# A nanobody against Campylobacter curvus RraB

The target is the ribonuclease E inhibitor RraB from Campylobacter curvus: MQNFKVLRNLADNGDNASLPRDVDHFIDFDSEKDMENFGQKIEQIGYKILSKQSPREDLKKFSINIMRNQNLENIDEDTWELINLAKDFNGVYDGWGCPIAK

The starting binder is a 126-residue nanobody: QVQLQESGGGLVQAGGSLRLSCAASGNSISTYPMGWYRQAPGKERELVASITISGRTKYADSVKGRFTISRDNAKNTVYLQMNSLKPEDTAVYYCAAEDEPDYIYNYFSSRNVDYWGQGTQVTVSS

Here is the predicted structure of the unmutated complex.
Amino acid sequence: MQNFKVLRNLADNGDNASLPRDVDHFIDFDSEKDMENFGQKIEQIGYKILSKQSPREDLKKFSINIMRNQNLENIDEDTWELINLAKDFNGVYDGWGCPIAK
Amino acid sequence: QVQLQESGGGLVQAGGSLRLSCAASGNSISTYPMGWYRQAPGKERELVASITISGRTKYADSVKGRFTISRDNAKNTVYLQMNSLKPEDTAVYYCAAEDEPDYIYNYFSSRNVDYWGQGTQVTVSS
């Protein structure tokens, strides 16, 4: 996982890395049940579920978009936690994003 | 403020291969999540493959194992290598770039496509 590319793009656009902001994350699952179970767990630890996507004609994986106000100084730890938690539910962490904070 | 131009489409026999290219101008593709979409006659446009700014890829199940998306930031170009082509792959293929003002991310949302290419026709004969 390459958090430095997102952090560099933020800095190049004038982001103040010391400001907390809403950070969203995407996680993919093969199973709707596993996605739903992950969703219940993630809410218990303070994330808000923004959306869920079911497979379509193109047979995409189930995807969940979650969000929490976070400090980017902790992003490596936060993403590592989500990677491991996703694995516990047979999911794969996709990535994260946030608004530029100035 | 990126312009996208696809090339590499054409007629090919089933089992064959094609490599599509998407040349970008006006801005660097290194700042955009990128994708390939396709639209067959009478069907809705569908996502085929995506690649994030960090290089992570995703594929529609119908093409997984046969198609490969890649990017070459030095050439400002995105590619779709299509192997083991089937008649059902016949479609117009579009290159796409996501952009969200004042928002930076390393996934492909499939909801923020801001720039589309003109499309290139792929026809797979039996």
């Amino acid at each position: 996982m390459q958090n430095f590319k997102v952090l560099r793009n933020l800095a190049d656009n004038g982001d103040n890395a010391s400001l907390p902001r809403d950070v969203d994350h995407f996680i993919d699952f093969d199973s709707e049940k596993d996605m739903e179970n992950f969703g219940q767990k993630i809410e218990q630890i303070g994330y808000k579920i923004l959306s869920k996507q079911s497979p379509r004609e193109d047979l995409k994986k189930f995807s969940i978009n979650i969000m929490r106000n976070q400090n980017l100084e902790n992003i490596d730890e936060d993403t590592w936690e989500l990677i491991n938690l996703a694995k516990d539910f047979n999911g794969v962490y996709d990535g994260w994003g946030c608004p530029i904070a100035k | 403020q990126v312009q996208l131009q696809e090339s590499g489409g054409g007629l090919v026999q089933a089992g064959g291969s094609l490599r599509l290219s998407c040349a970008a101008s006006g801005n660097s593709i290194s700042t955009y999540p990128m994708g390939w979409y396709r639209q067959a006659p009478g069907k809705e446009r569908e996502l085929v493959a995506s690649i994030t700014i960090s290089g992570r890829t995703k594929y529609a199940d119908s093409v997984k194992g046969r198609f490969t998306i890649s990017r070459d930031n030095a050439k400002n170009t995105v590619y779709l290598q299509m192997n083991s082509l089937k008649p059902e792959d016949t479609a117009v293929y579009y290159c796409a770039a996501e952009d969200e003002p004042d928002y930076i991310y390393n996934y492909f949302s499939s909801r923020n496509v801001d720039y589309w290419g003109q499309g290139t026709q792929v026809t797979v004969s039996s």

The site combines a target helix bearing Lys5, Val6, Asn9, Leu10 and Asn13 with strands carrying Asp24, Phe26 and Asp94 through Pro99, followed by Ile100 in a loop. Numbering is sequential along each chain and follows no antibody scheme. All structures and outcomes here are computed, not measured. Edits are to the binder, and each variant is compared with the parent sequence, the best design up to that point.

## CDR3 along the target's strands

The first variant combines Y107D and S109R. Binder Tyr107 rests on target Phe26, Asp94, Gly95 and Trp96, while Ser109 has no stable contact. The pair is predicted to bind much more weakly, and no reliable pose emerges. Replacing a ring with a carboxylate near target Asp94 may be costly, although the arginine could also contribute.

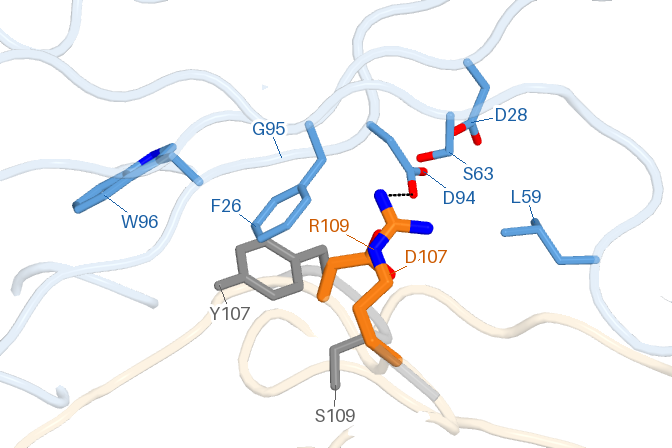
Y107D and S109R near target Phe26, Asp94 and Trp96, with old side chains gray, new ones orange and target residues blue. The close-ups each come from a single predicted structure, whose polar contacts are dashed; a bond that most other predictions lack is treated as absent in the text.

D102Y alters a residue whose backbone hydrogen-bonds to that of target Ile100. This variant ranks far lower and cannot be placed with confidence. Tyrosine could make the same backbone bond, so the contacts do not explain the loss; aspartate may help shape the loop.

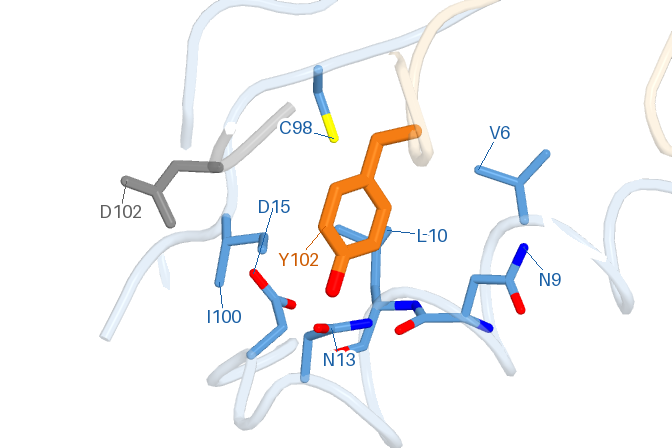
D102Y near target Cys98 and Ile100.

Y103F and Y107F remove the hydroxyls from Tyr107 and from Tyr103, which hydrogen-bonds to target Asp24 and lies against Gly97 and Cys98. Together they are expected to reduce affinity sharply, leaving the pose uncertain. Phenylalanine at 103 cannot donate the bond to Asp24, a plausible but unisolated cause.

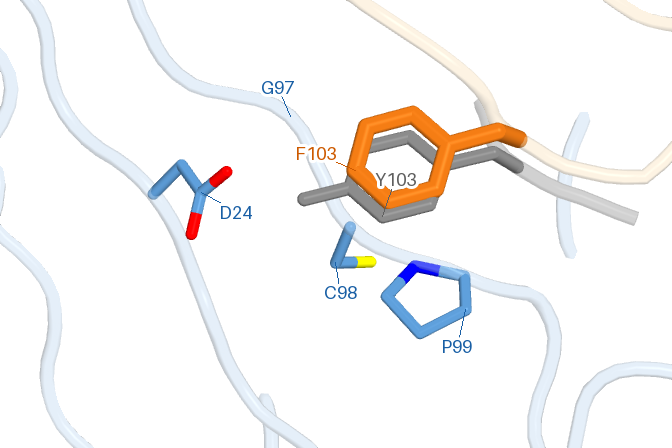
Y103F beside target Asp24, Gly97 and Cys98.

Y105M changes a tyrosine that only grazes target Val6, Trp96 and Gly97, and Y107R replaces the ring on Phe26. Predicted binding is much weaker, with no dependable complex. A flexible, charged arginine may cover that patch poorly.

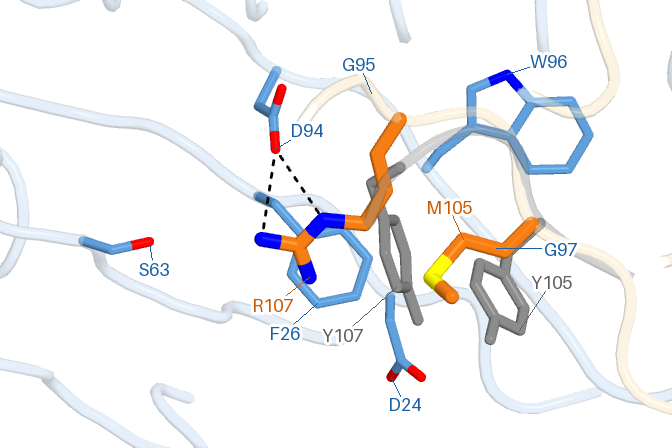
Y105M and Y107R near target Phe26, Trp96 and Gly97.

The same two tyrosines change in the variant with Y105Q and Y107F. It ranks far below the parent sequence and has no settled pose. A ring survives at 107, so the missing hydroxyl, the glutamine or both may be responsible.

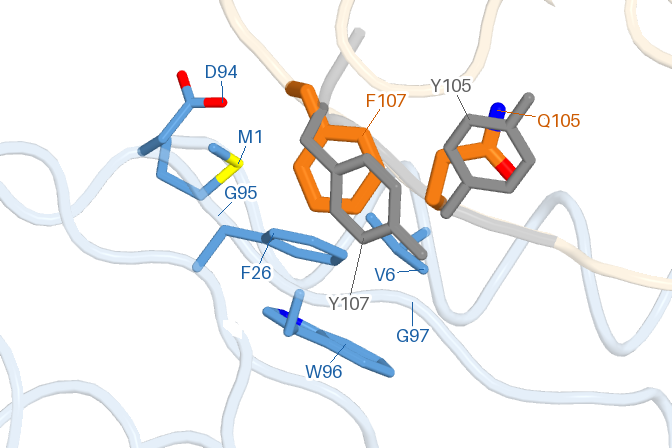
Y105Q and Y107F near target Val6, Phe26 and Trp96.

I104L accompanies Y107K. Binder Ile104 sits against target Val6, Asn9, Leu10 and Ile100 and shares a backbone hydrogen bond with Cys98. The combination is expected to hurt badly, and its placement is unreliable. Leucine branches differently and lysine lacks a flat face, so either could disturb the packing.

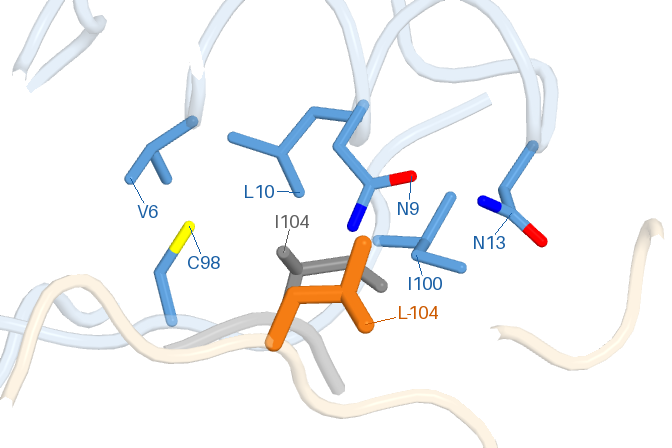
I104L among target Val6, Asn9, Leu10 and Ile100.

Y105R, made alone, replaces the tyrosine that brushes target Val6, Trp96 and Gly97. The variant is predicted to bind much more tightly and becomes the parent sequence. Arg105 itself only skims Trp96 and Gly97. Elsewhere, binder Ile53, Ser54 and Ser109 gain contact with target Asn9, Lys5 and Phe26, respectively, while binder Ile104 leaves Val6 and binder Asn106 loses one hydrogen bond to the Trp96 backbone. The benefit may therefore be indirect, arising from a reseating that brings CDR2 against the helix.

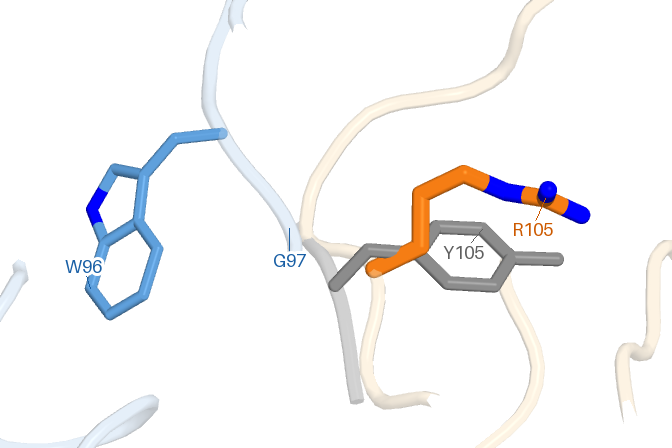
Y105R beside target Trp96 and Gly97.

Y103W and I104T are tried on this new parent sequence, where Tyr103 bonds to target Asp24 and lies along Gly97 to Pro99, and Ile104 meets Leu10 and Ile100. The result ranks far lower, without a credible pose. Tryptophan may not reproduce the hydroxyl's bond, and threonine offers less nonpolar surface.

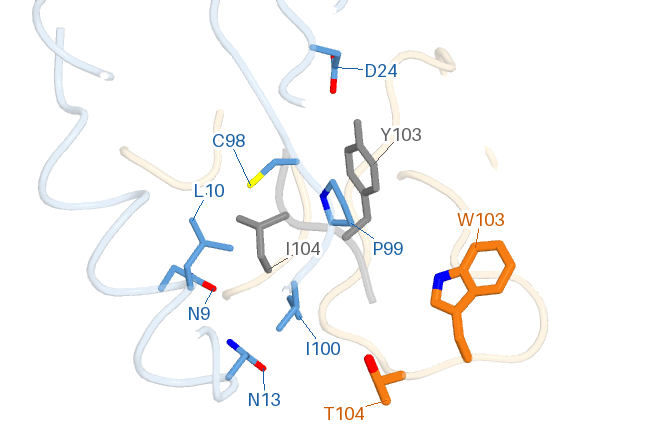
Y103W and I104T near target Leu10, Asp24, Pro99 and Ile100.

D102S and I104D change the residues that pair with the backbone of target Ile100 and Cys98. A large drop in affinity is expected, and the binding mode is unresolved. Burying a carboxylate against target Leu10 and Ile100 is probably unfavorable, though the serine's share is unknown.

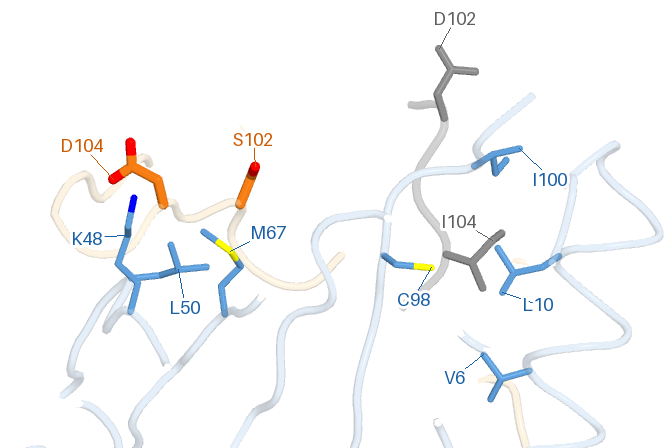
D102S and I104D near target Leu10, Cys98 and Ile100.

## CDR1 at the helix and CDR3 at the strands

T31H replaces a CDR1 threonine in light contact with target Asn9 and Asn13. Its rank is essentially unchanged, and the parent sequence stays. His31 hydrogen-bonds to both asparagines, but such bonds may merely replace those made with water.

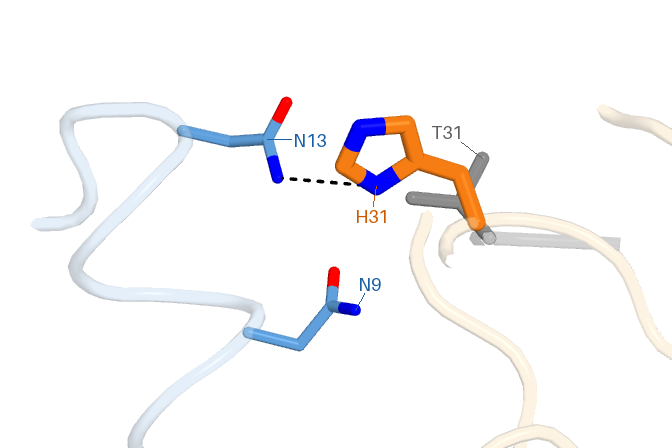
T31H beside target Asn9 and Asn13.

R105N exchanges the arginine that skims target Trp96 and Gly97 for a short, neutral amide. The variant is predicted to bind far more weakly, and no trustworthy pose remains. Since tyrosine also ranks well below arginine, positive charge with a long reach may matter here, although the sparse contacts do not show how.

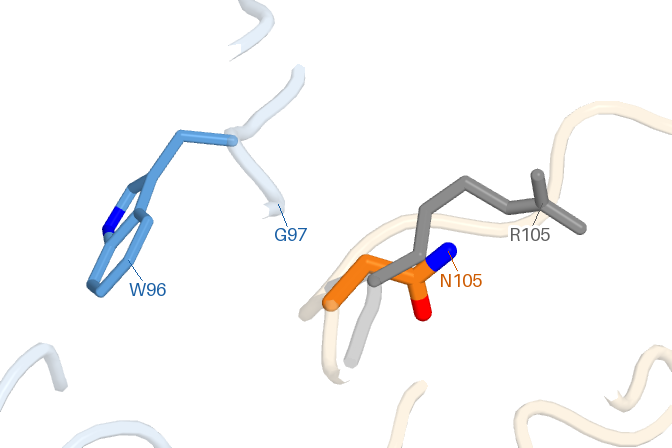
R105N beside target Trp96 and Gly97.

S30D edits a serine on the fringe of target Asn9. Predicted affinity stays about level, so the edit is not kept. Asp30 makes a hydrogen bond to Asn9 that involves backbone, suggesting that its carboxylate adds little.

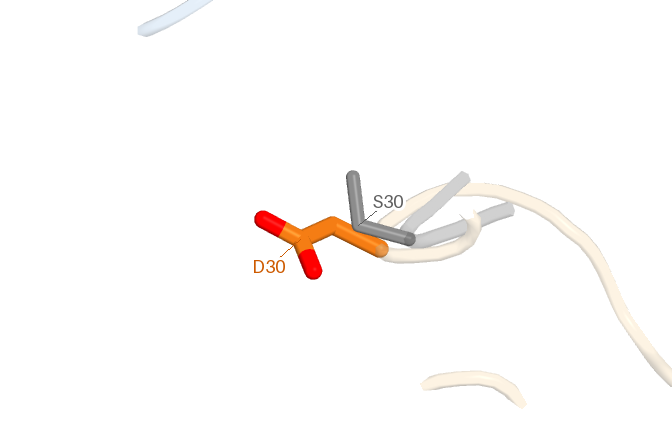
S30D on the binder.

Y107F is paired with S110F. By now binder Tyr107 hydrogen-bonds to target Asp24 as well as covering Phe26 and Asp94 to Trp96, while Ser110 just reaches target Arg56. The pair is expected to hurt severely and yields no convincing pose. Every variant containing Y107F ranks far lower, which suggests a role for the hydroxyl, but each carries another edit.

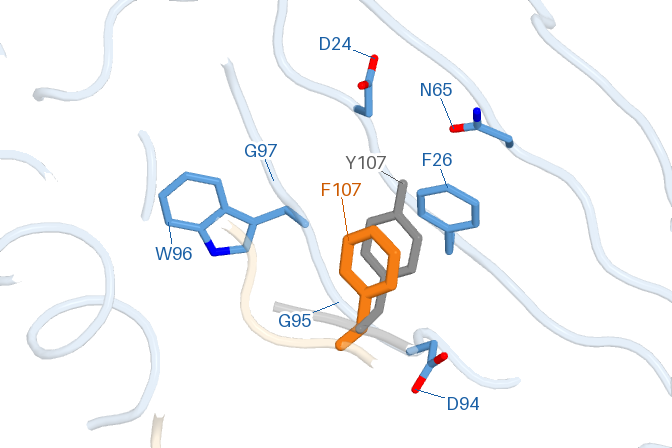
Y107F near target Asp24, Phe26 and Trp96.

T31D returns to the threonine beside target Asn9 and Asn13. It ranks about even with the parent sequence, which is retained. Like histidine, aspartate bonds to both asparagines, so added polar contacts at this edge appear to earn little.

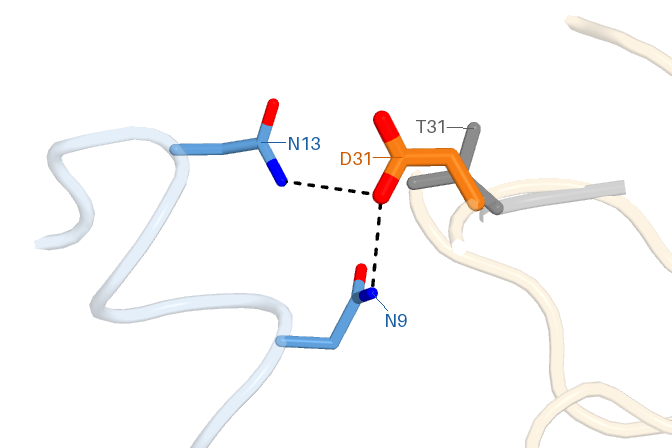
T31D beside target Asn9 and Asn13.

## The three CDRs around the helix

S54M alters a CDR2 serine that lies against target Gln2 and Lys5 and has a backbone hydrogen bond with Lys5. The edit is expected to reduce affinity greatly. Met54 keeps both neighbors but loses the bond. Binder Ile53 comes off target Asn9 and binder Tyr103 loses its packing on Asp24, while binder Arg56 gains contact with Asp94 and binder Asn106 regains its bond to Trp96. The longer side chain may push CDR2 out of its seat.

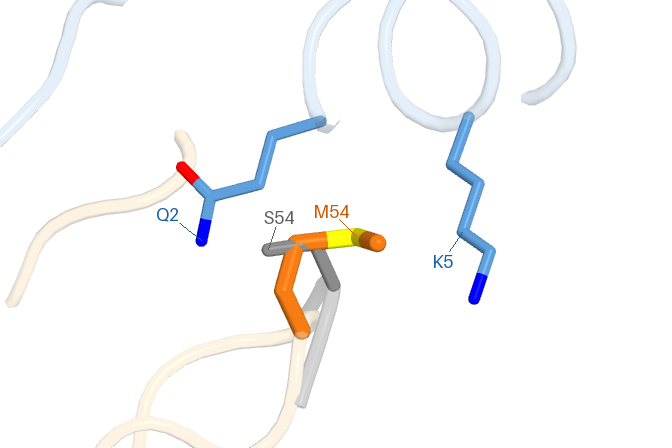
S54M beside target Gln2 and Lys5.

T31I and N106D change the threonine near target Asn9 and Asn13 and the CDR3 asparagine that touches Val6 and pairs with the backbone of Trp96. This variant is predicted to bind more tightly, and both edits are kept. Ile31 remains in light contact and Asp106 keeps the asparagine's interactions, so the contacts do not explain the gain, and neither edit can be credited alone.

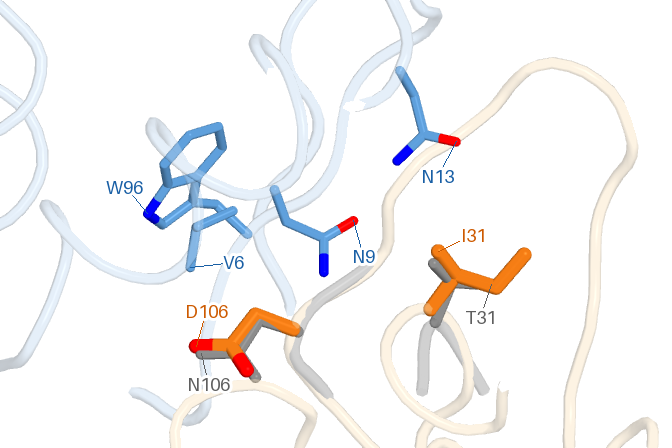
T31I and N106D near target Val6, Asn9, Asn13 and Trp96.

## The complete interface

The best design carries T31I, Y105R and N106D, ranks far above the start and has a confidently predicted interface: QVQLQESGGGLVQAGGSLRLSCAASGNSISIYPMGWYRQAPGKERELVASITISGRTKYADSVKGRFTISRDNAKNTVYLQMNSLKPEDTAVYYCAAEDEPDYIRDYFSSRNVDYWGQGTQVTVSS

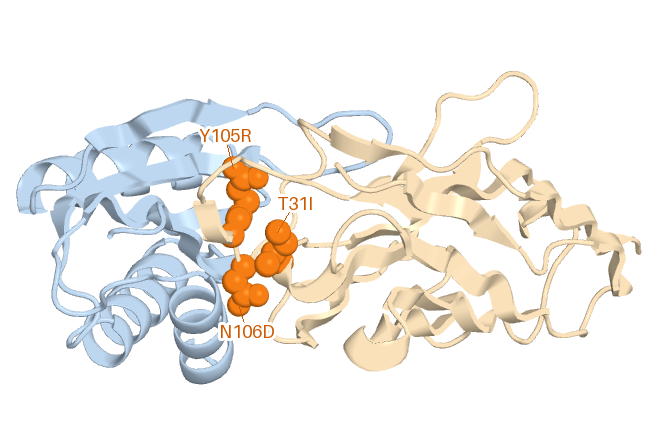
The final complex, with the target pale blue, the binder pale orange and side chains that differ from the start as orange spheres.

The predictions favor a CDR3 whose backbone at 102, 104 and 106 pairs with target Ile100, Cys98 and Trp96. Its preferred side chains are aspartate at 102, tyrosines at 103 and 107 that cover the strands and bond to target Asp24, and isoleucine at 104 against Leu10 and Ile100, although the evidence at 103, 104 and 107 comes only from paired edits. Arginine at 105 gives the clearest predicted gain despite its few contacts, and Ile31 with Asp106 is favored as a pair.

In CDR2, the model favors a small serine at 54 against target Lys5, with Ile53 on Val6 and Asn9. Binder Arg56 and Lys58 form salt bridges with target Asp94, and Lys58 also with Asp28, though neither is tested by an edit.

The predictions argue against tyrosine at 102, asparagine at 105, methionine at 54 and combinations that replace Tyr103, Ile104 or Tyr107. Extra hydrogen bonds from CDR1 to target Asn9 and Asn13 are tolerated but bring no expected advantage.